Researcher: The target is a CDGSH-type Zn-finger protein from Mucilaginibacter.

Target sequence: MEKTRLTINNNGSVKVDGDFEIVDAQGNVYGLQGRTVLSICRCGLSANKPFCDGSHKGHFEHDAIAFDLPPKKV

Starting antibody Fv, numbered sequentially along each chain: VH: EVQLVESGGGLVQPGGSLRLSCAASEIDISRFWLRWVRQAPGKGLEWVSDISPNGNTYYADSVKGRFSISRDNSKNTMYLQMSDLRAEDTAVYYCARDEMVDPSGMDVWGQGTTVTVSS VL: DIQMTQSPASLSASVGDRVTISCQASQDIETSLNWYQHKPGRAPKLLIFDASLLETGVPSRFSGSGSGTHFTLTISSLQPEDIATYYCLQDYSVTATFGGGTKVEIK

Predicted complex (target, then binder):
Amino acid sequence: MEKTRLTINNNGSVKVDGDFEIVDAQGNVYGLQGRTVLSICRCGLSANKPFCDGSHKGHFEHDAIAFDLPPKKV
Amino acid sequence: EVQLVESGGGLVQPGGSLRLSCAASEIDISRFWLRWVRQAPGKGLEWVSDISPNGNTYYADSVKGRFSISRDNSKNTMYLQMSDLRAEDTAVYYCARDEMVDPSGMDVWGQGTTVTVSS
Amino acid sequence: DIQMTQSPASLSASVGDRVTISCQASQDIETSLNWYQHKPGRAPKLLIFDASLLETGVPSRFSGSGSGTHFTLTISSLQPEDIATYYCLQDYSVTATFGGGTKVEIK
């Protein structure tokens, strides 16, 4: 089974690519209308939250460089 | 069917003003990025201006300070107010929308309206 | 502003040929690159978005690839209806930029 890929874009969104569901806090499923690639807002400015609509451009800065989380406690 | 229809093109003298309209049908434009793209005779496509769902506006350097993009959600219409027009502004002007959710592109376009700036 | 350099400026190919068009960005634009087809007298048409995603209704002979600064549009088997000018567009920054276009003709 291939993993769904989440890409953290510089100055922007989380791009989600794969086979996934998105649910609200009550477990209701967002209608994705057949999309297997979409972006989640990180900037808080989208008019279409939780989905990215490009509103981050020019208003959000992050240089996303992957790093290791510390080891999980036993 | 979702449609965008431009209007307001015509012949105008250098230094003049013109307002283009882009009327939408069968969509509510309030949640979309709306865009103007133009093509001068014998030239390629050139991005002109955007307006975001939040009302932020962006312009190409070639038109900044002379053109103003706006929208009226109650009329489901976008506008491009053009001032201090120059010969190089002669082009077919298209309106377009981006799809609501990224990643996206301009999936709906109008058929264009022609602006001619000539003495 | 991000500069988009598109090549070739024009090409001629036979029906059935594989055609490849290139687009180079002046800086890293990740995958924020779209491809448009434009025929005279018509509105432009979206073909590919996010570098490689095929727009609904676009024939599968069109494909896109690339990330960062170098991108390609490929037509696997050129058809007569594919005569058009093709444009890349970067949509990474607030100031979007088209490439100069590639005119495709049948010889």

The structures are predictions, and every binding outcome is computed from them rather than measured.

Researcher: Is the light-chain swap L:S93G favourable?

Modeller: Yes, it is predicted to be favourable, and this becomes the reference. Serine and glycine both only graze the target's Lys57, so any benefit is probably indirect, perhaps from a more flexible CDR-L3. On the heavy chain, H:Trp33 now rests against Lys57 and H:Asn56 against His59. I give target residues no prefix.

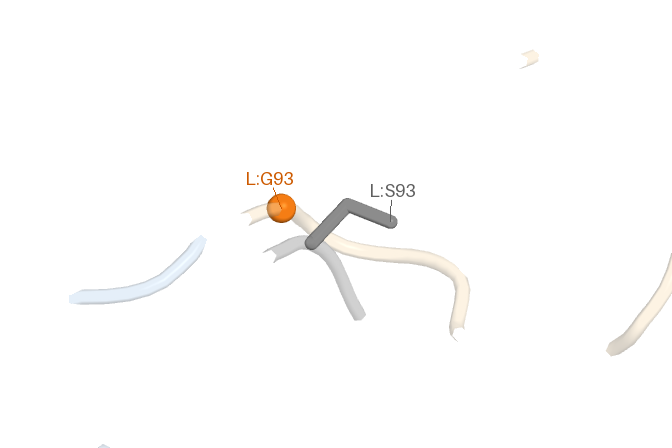
The site of L:S93G, with the old side chain gray and the new orange, and no target residue (blue in other close-ups) near enough to draw. These views use one predicted model apiece and draw its polar contacts as dashes; only those that persist from model to model count as bonds in the text.

Researcher: What's the verdict on L:Y92I?

Modeller: No real change is predicted, so the reference stays. Tyrosine only brushes Asn10 and Lys57, and isoleucine still brushes Lys57. The ring seems to contribute little.

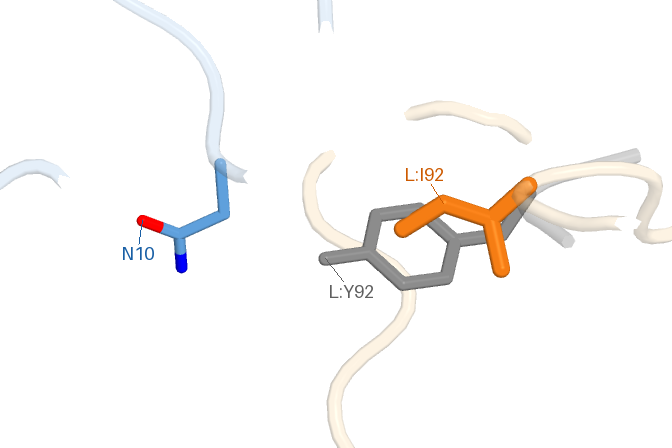
L:Y92I near the target's Asn10.

Researcher: How would binding shift with H:N54R, H:Y58F, H:D102E and L:T31N?

Modeller: It is expected to weaken, so none is kept. Without its hydroxyl, H:Phe58 loses the hydrogen bond to the Lys57 backbone, and L:Asn31 gives up threonine's bond to Lys15. H:Glu102 trades a bond to Gly54 for a salt bridge with Lys57, and H:Arg54 adds packing on Leu45. The lost bonds may outweigh these gains.

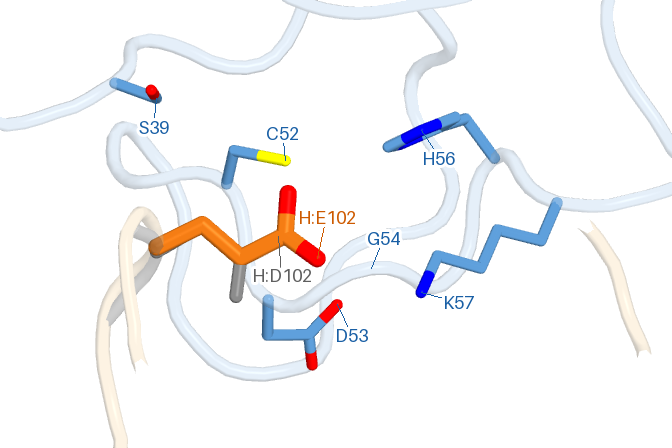
H:D102E with the target's Ser39, Cys52, Asp53, Gly54 and Lys57.

Researcher: After H:P53G, H:Y58H and H:P103W, does the binder attach better?

Modeller: No, less well in the model, and the reference stands. H:Pro53 sits against Asp53, and H:Pro103 against Val37 and Leu38, but neither replacement keeps that fit. H:His58 also lets go of Lys57. Glycine may offer too little surface, and tryptophan too much bulk.

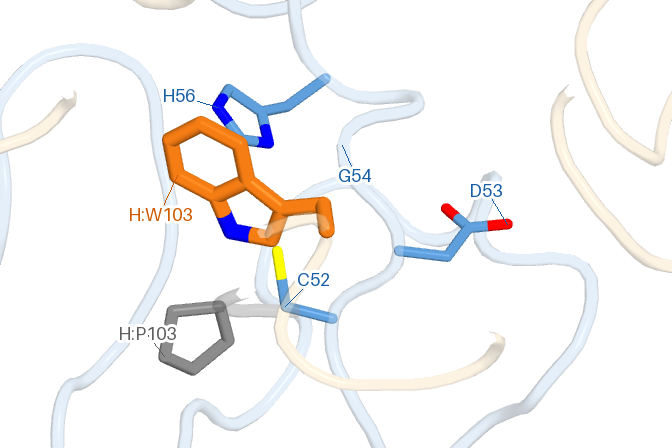
H:P103W near the target's Cys52, Asp53, Gly54 and His56, with the old binder laid onto the new pose.

Researcher: Are H:Y58G, L:E30D and L:D91S favourable together?

Modeller: No, the prediction is unfavourable, so we drop them. H:Gly58 has no side chain to reach Lys57, and neutral L:Ser91 keeps a backbone bond to that lysine but loses the salt bridge. L:Asp30, a carbon shorter than glutamate, loses the bond to Asn10 and scarcely meets Asn9.

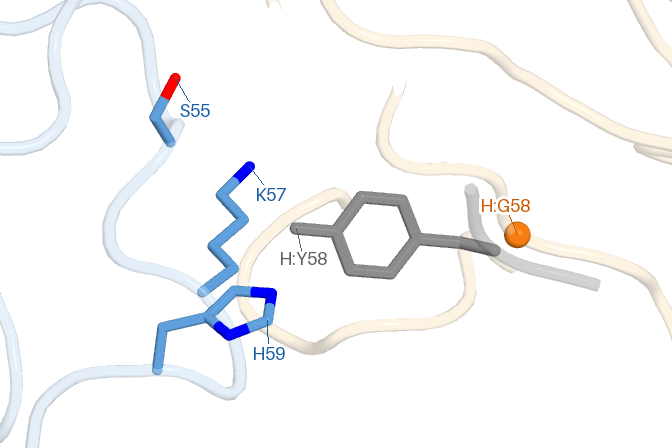
H:Y58G with the target's Ser55, Lys57 and His59.

Researcher: What's the verdict on H:W33Y, H:S52N, H:N54R and L:L53Y?

Modeller: Stronger predicted binding, and all four enter the reference. In CDR-L2, L:Tyr53 keeps leucine's contact with Val37, while also lying against Asp17 and hydrogen-bonding to it. H:Tyr33 covers Gly54 and Lys57 as tryptophan does, and H:Arg54 trades a backbone bond to Leu45 for packing along Leu45 and Ser55. H:Asn52 makes only glancing contact. This step alone cannot divide the credit.

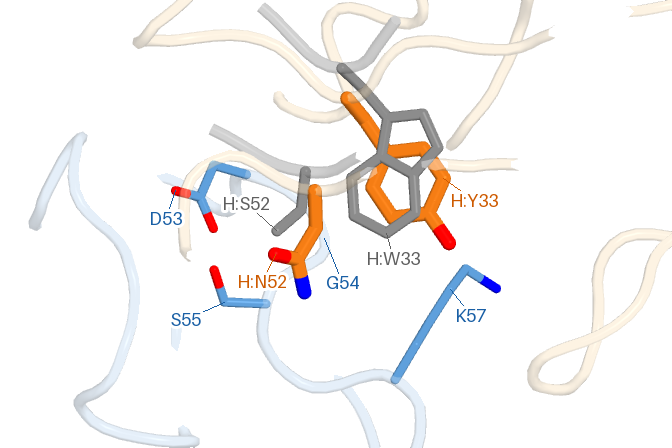
H:W33Y and H:S52N with the target's Asp53, Gly54, Ser55 and Lys57.

Researcher: How would binding shift with H:Y33N, H:M100N and L:D91E?

Modeller: It would likely weaken in the model, so the reference holds. The two small amides give up the packing that tyrosine and methionine provide across Cys52, Asp53, Gly54 and Lys57. L:Glu91 keeps its negative charge yet loses the Lys57 salt bridge, suggesting that length matters too.

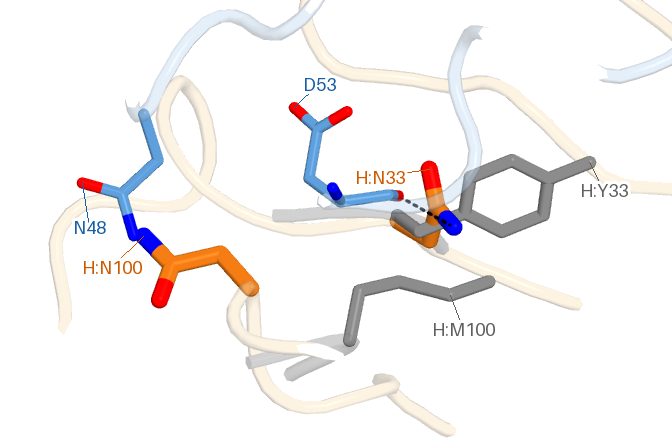
H:M100N and H:Y33N near the target's Asn48 and Asp53, with the old binder laid onto the new pose.

Researcher: Does it attach better after L:V94F?

Modeller: No, it is predicted to attach less well, and valine stays. Both side chains lean on Lys57, but with phenylalanine, H:Asn56 and H:Tyr58 lose their hydrogen bonds to His59. The larger ring may nudge that target loop away.

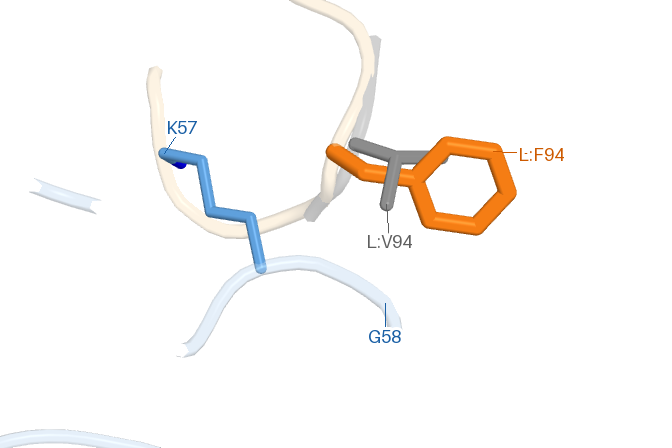
L:V94F beside the target's Lys57 and Gly58.

Researcher: Is the reversal L:Y53L favourable?

Modeller: No, it is modelled as unfavourable, so tyrosine remains. Leucine still meets Val37 but loses both contacts with Asp17. This lone swap supports tyrosine's own contribution, probably because a ring tipped with a hydroxyl suits neighbouring greasy and acidic residues.

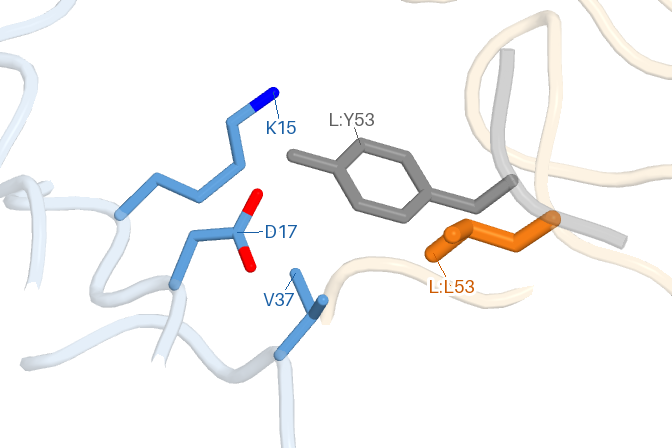
L:Y53L with the target's Lys15, Asp17 and Val37.

Researcher: What's the verdict on H:N56Y?

Modeller: Indifferent, by prediction, and the reference is unchanged. Tyrosine preserves packing against His59 but loses asparagine's hydrogen bond to it. H:Tyr58 also loses its His59 bond while gaining contact with Lys57, so the changes may roughly cancel.

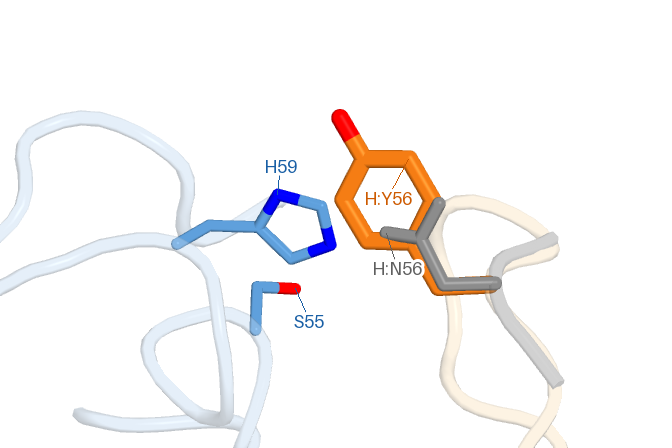
H:N56Y beside the target's Ser55 and His59.

Researcher: How would binding shift with H:Y33W, H:R54K and H:M100P?

Modeller: The model expects it to weaken, so these are set aside. H:Trp33 keeps Gly54 but loses Lys57, and H:Pro100 only skims the stretch that methionine covers. H:Lys54 bonds to the Leu45 backbone but brings its positive charge near Lys49, which may repel it.

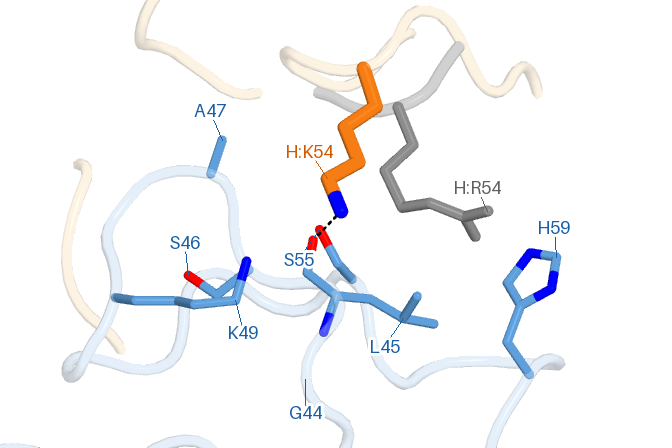
H:R54K with the target's Leu45, Lys49, Ser55 and nearby residues.

Researcher: Does it attach better after H:Y33F, H:E99I, H:V101L and L:T31D?

Modeller: No, less well by prediction, and none carries forward. H:Ile99 cannot replace glutamate's salt bridge to Arg35, a plausible cause. H:Phe33 preserves the ring's contacts, H:Leu101 adds packing on Arg35, and L:Asp31 pairs with Lys15, yet the set still falls short.

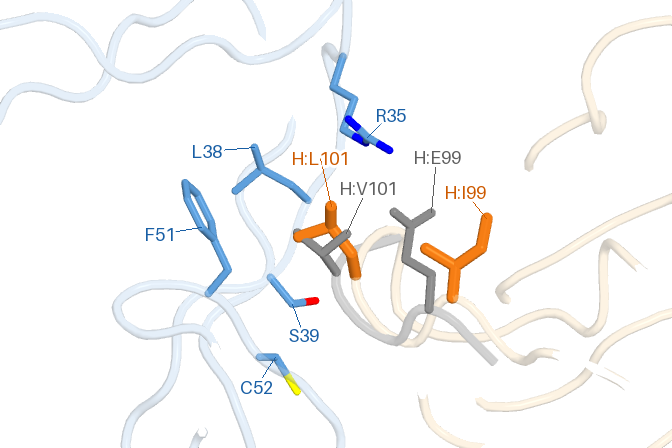
H:V101L and H:E99I with the target's Arg35, Leu38, Ser39, Phe51 and Cys52.

Researcher: Are H:N56F, H:M100Q and H:D102P favourable?

Modeller: Yes, the set is predicted to be favourable and becomes the reference. H:Pro102 gives up aspartate's salt bridge to Arg35, but its backbone bonds to Ser39 and it nestles against Cys52. Proline may steady CDR-H3 against that strand. H:Phe56 spans Ser55 and His59 without asparagine's hydrogen bond, and H:Asn52 now bonds to Ser55. H:Gln100 loses methionine's packing, so it may just be tolerated.

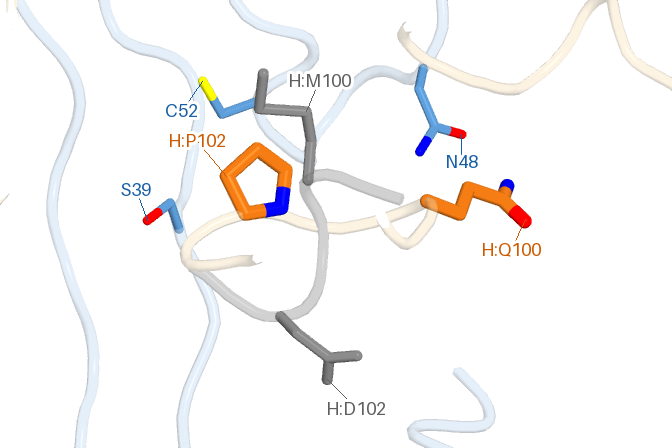
H:M100Q and H:D102P near the target's Ser39, Asn48 and Cys52, with the old binder laid onto the new pose.

Researcher: What's the verdict on H:R54N, H:Q100Y, L:D50Y and L:Y53R?

Modeller: Much weaker predicted binding, so the reference stays. L:Tyr50 replaces the Lys15 salt bridge with packing, and H:Asn54 keeps the bond to Leu45 but no longer lies against it. L:Arg53 does pair with Asp17, and H:Tyr100 meets Asn48. The contacts don't fully explain so large a drop.

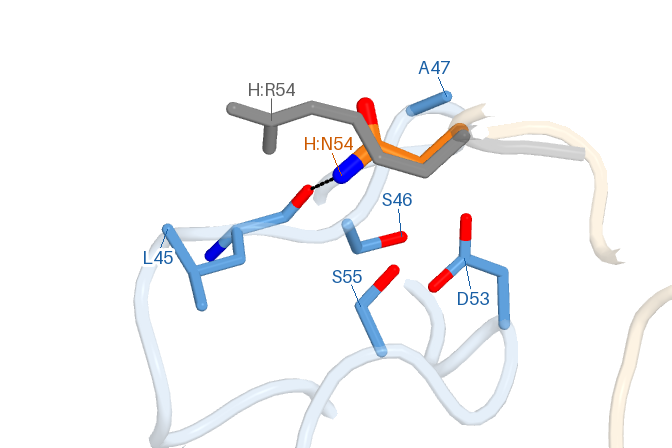
H:R54N with the target's Leu45, Ser46, Ala47, Asp53 and Ser55.

Researcher: How would binding shift with H:F56I?

Modeller: It is predicted to weaken, so phenylalanine stays. Isoleucine touches the same Ser55 and His59, leaving the cause unclear. A flat ring may fit better than a branched chain, and H:Arg54 also ends up near the like-charged Lys49.

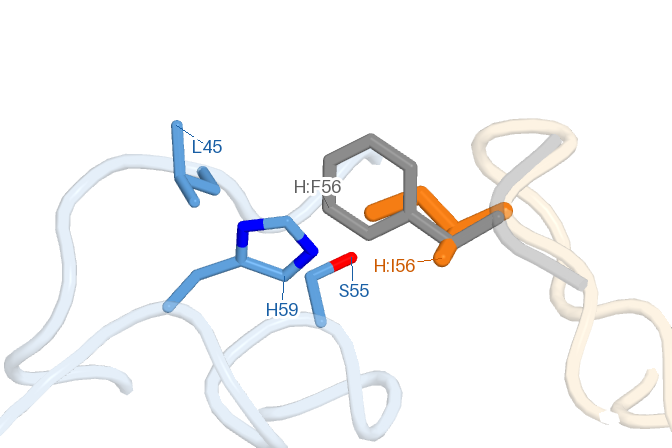
H:F56I with the target's Leu45, Ser55 and His59.

Researcher: Does it attach better after H:N52L, H:E99Q and L:D50Y?

Modeller: No, less well in the model, and the reference is kept. H:Leu52 cannot hydrogen-bond to Ser55, and the neutral replacements remove the salt bridges to Arg35 and Lys15. L:Tyr50 gains a bond to Ser39, but H:Pro102 loses its own bonds there.

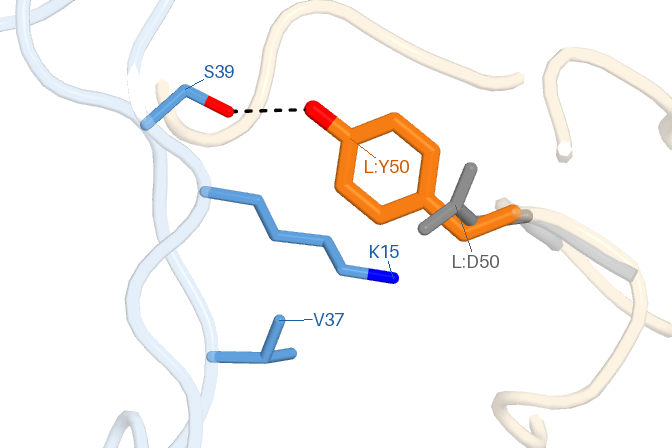
L:D50Y with the target's Lys15, Val37 and Ser39.

Researcher: Which design is best overall?

Modeller: The one from step 13, carrying H:W33Y, H:S52N, H:N54R, H:N56F, H:M100Q, H:D102P, L:L53Y and L:S93G. It is predicted to bind far better than the start, with a moderately confident interface.

Its sequence: VH: EVQLVESGGGLVQPGGSLRLSCAASEIDISRFYLRWVRQAPGKGLEWVSDINPRGFTYYADSVKGRFSISRDNSKNTMYLQMSDLRAEDTAVYYCARDEQVPPSGMDVWGQGTTVTVSS VL: DIQMTQSPASLSASVGDRVTISCQASQDIETSLNWYQHKPGRAPKLLIFDASYLETGVPSRFSGSGSGTHFTLTISSLQPEDIATYYCLQDYGVTATFGGGTKVEIK

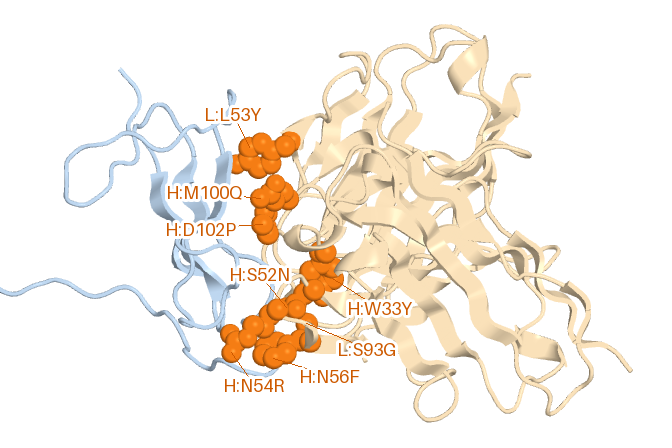
The final complex, with the target pale blue, the binder pale orange and side chains that differ from the start as orange spheres.

Researcher: What does this target want from a binder?

Modeller: The predictions favour acids facing its basic residues: H:Glu99 for Arg35, L:Asp50 for Lys15 and L:Asp91 for Lys57. They favour rings at L:Tyr53, bridging Asp17 and Val37, at H:Phe56, over Ser55 and His59, and at H:Tyr58, bonding to the Lys57 backbone. Compact H:Pro102 and H:Pro103 fit along Val37 to Ser39, while H:Asn52 offers Ser55 a polar partner and H:Arg54 lies along Leu45.

They disfavour bulk at L:Val94, leucine in place of L:Tyr53 and isoleucine in place of H:Phe56, each shown by a lone swap. Removing those acids, or replacing H:Tyr58 or H:Pro103, also looks costly, though that evidence comes only from combined swaps.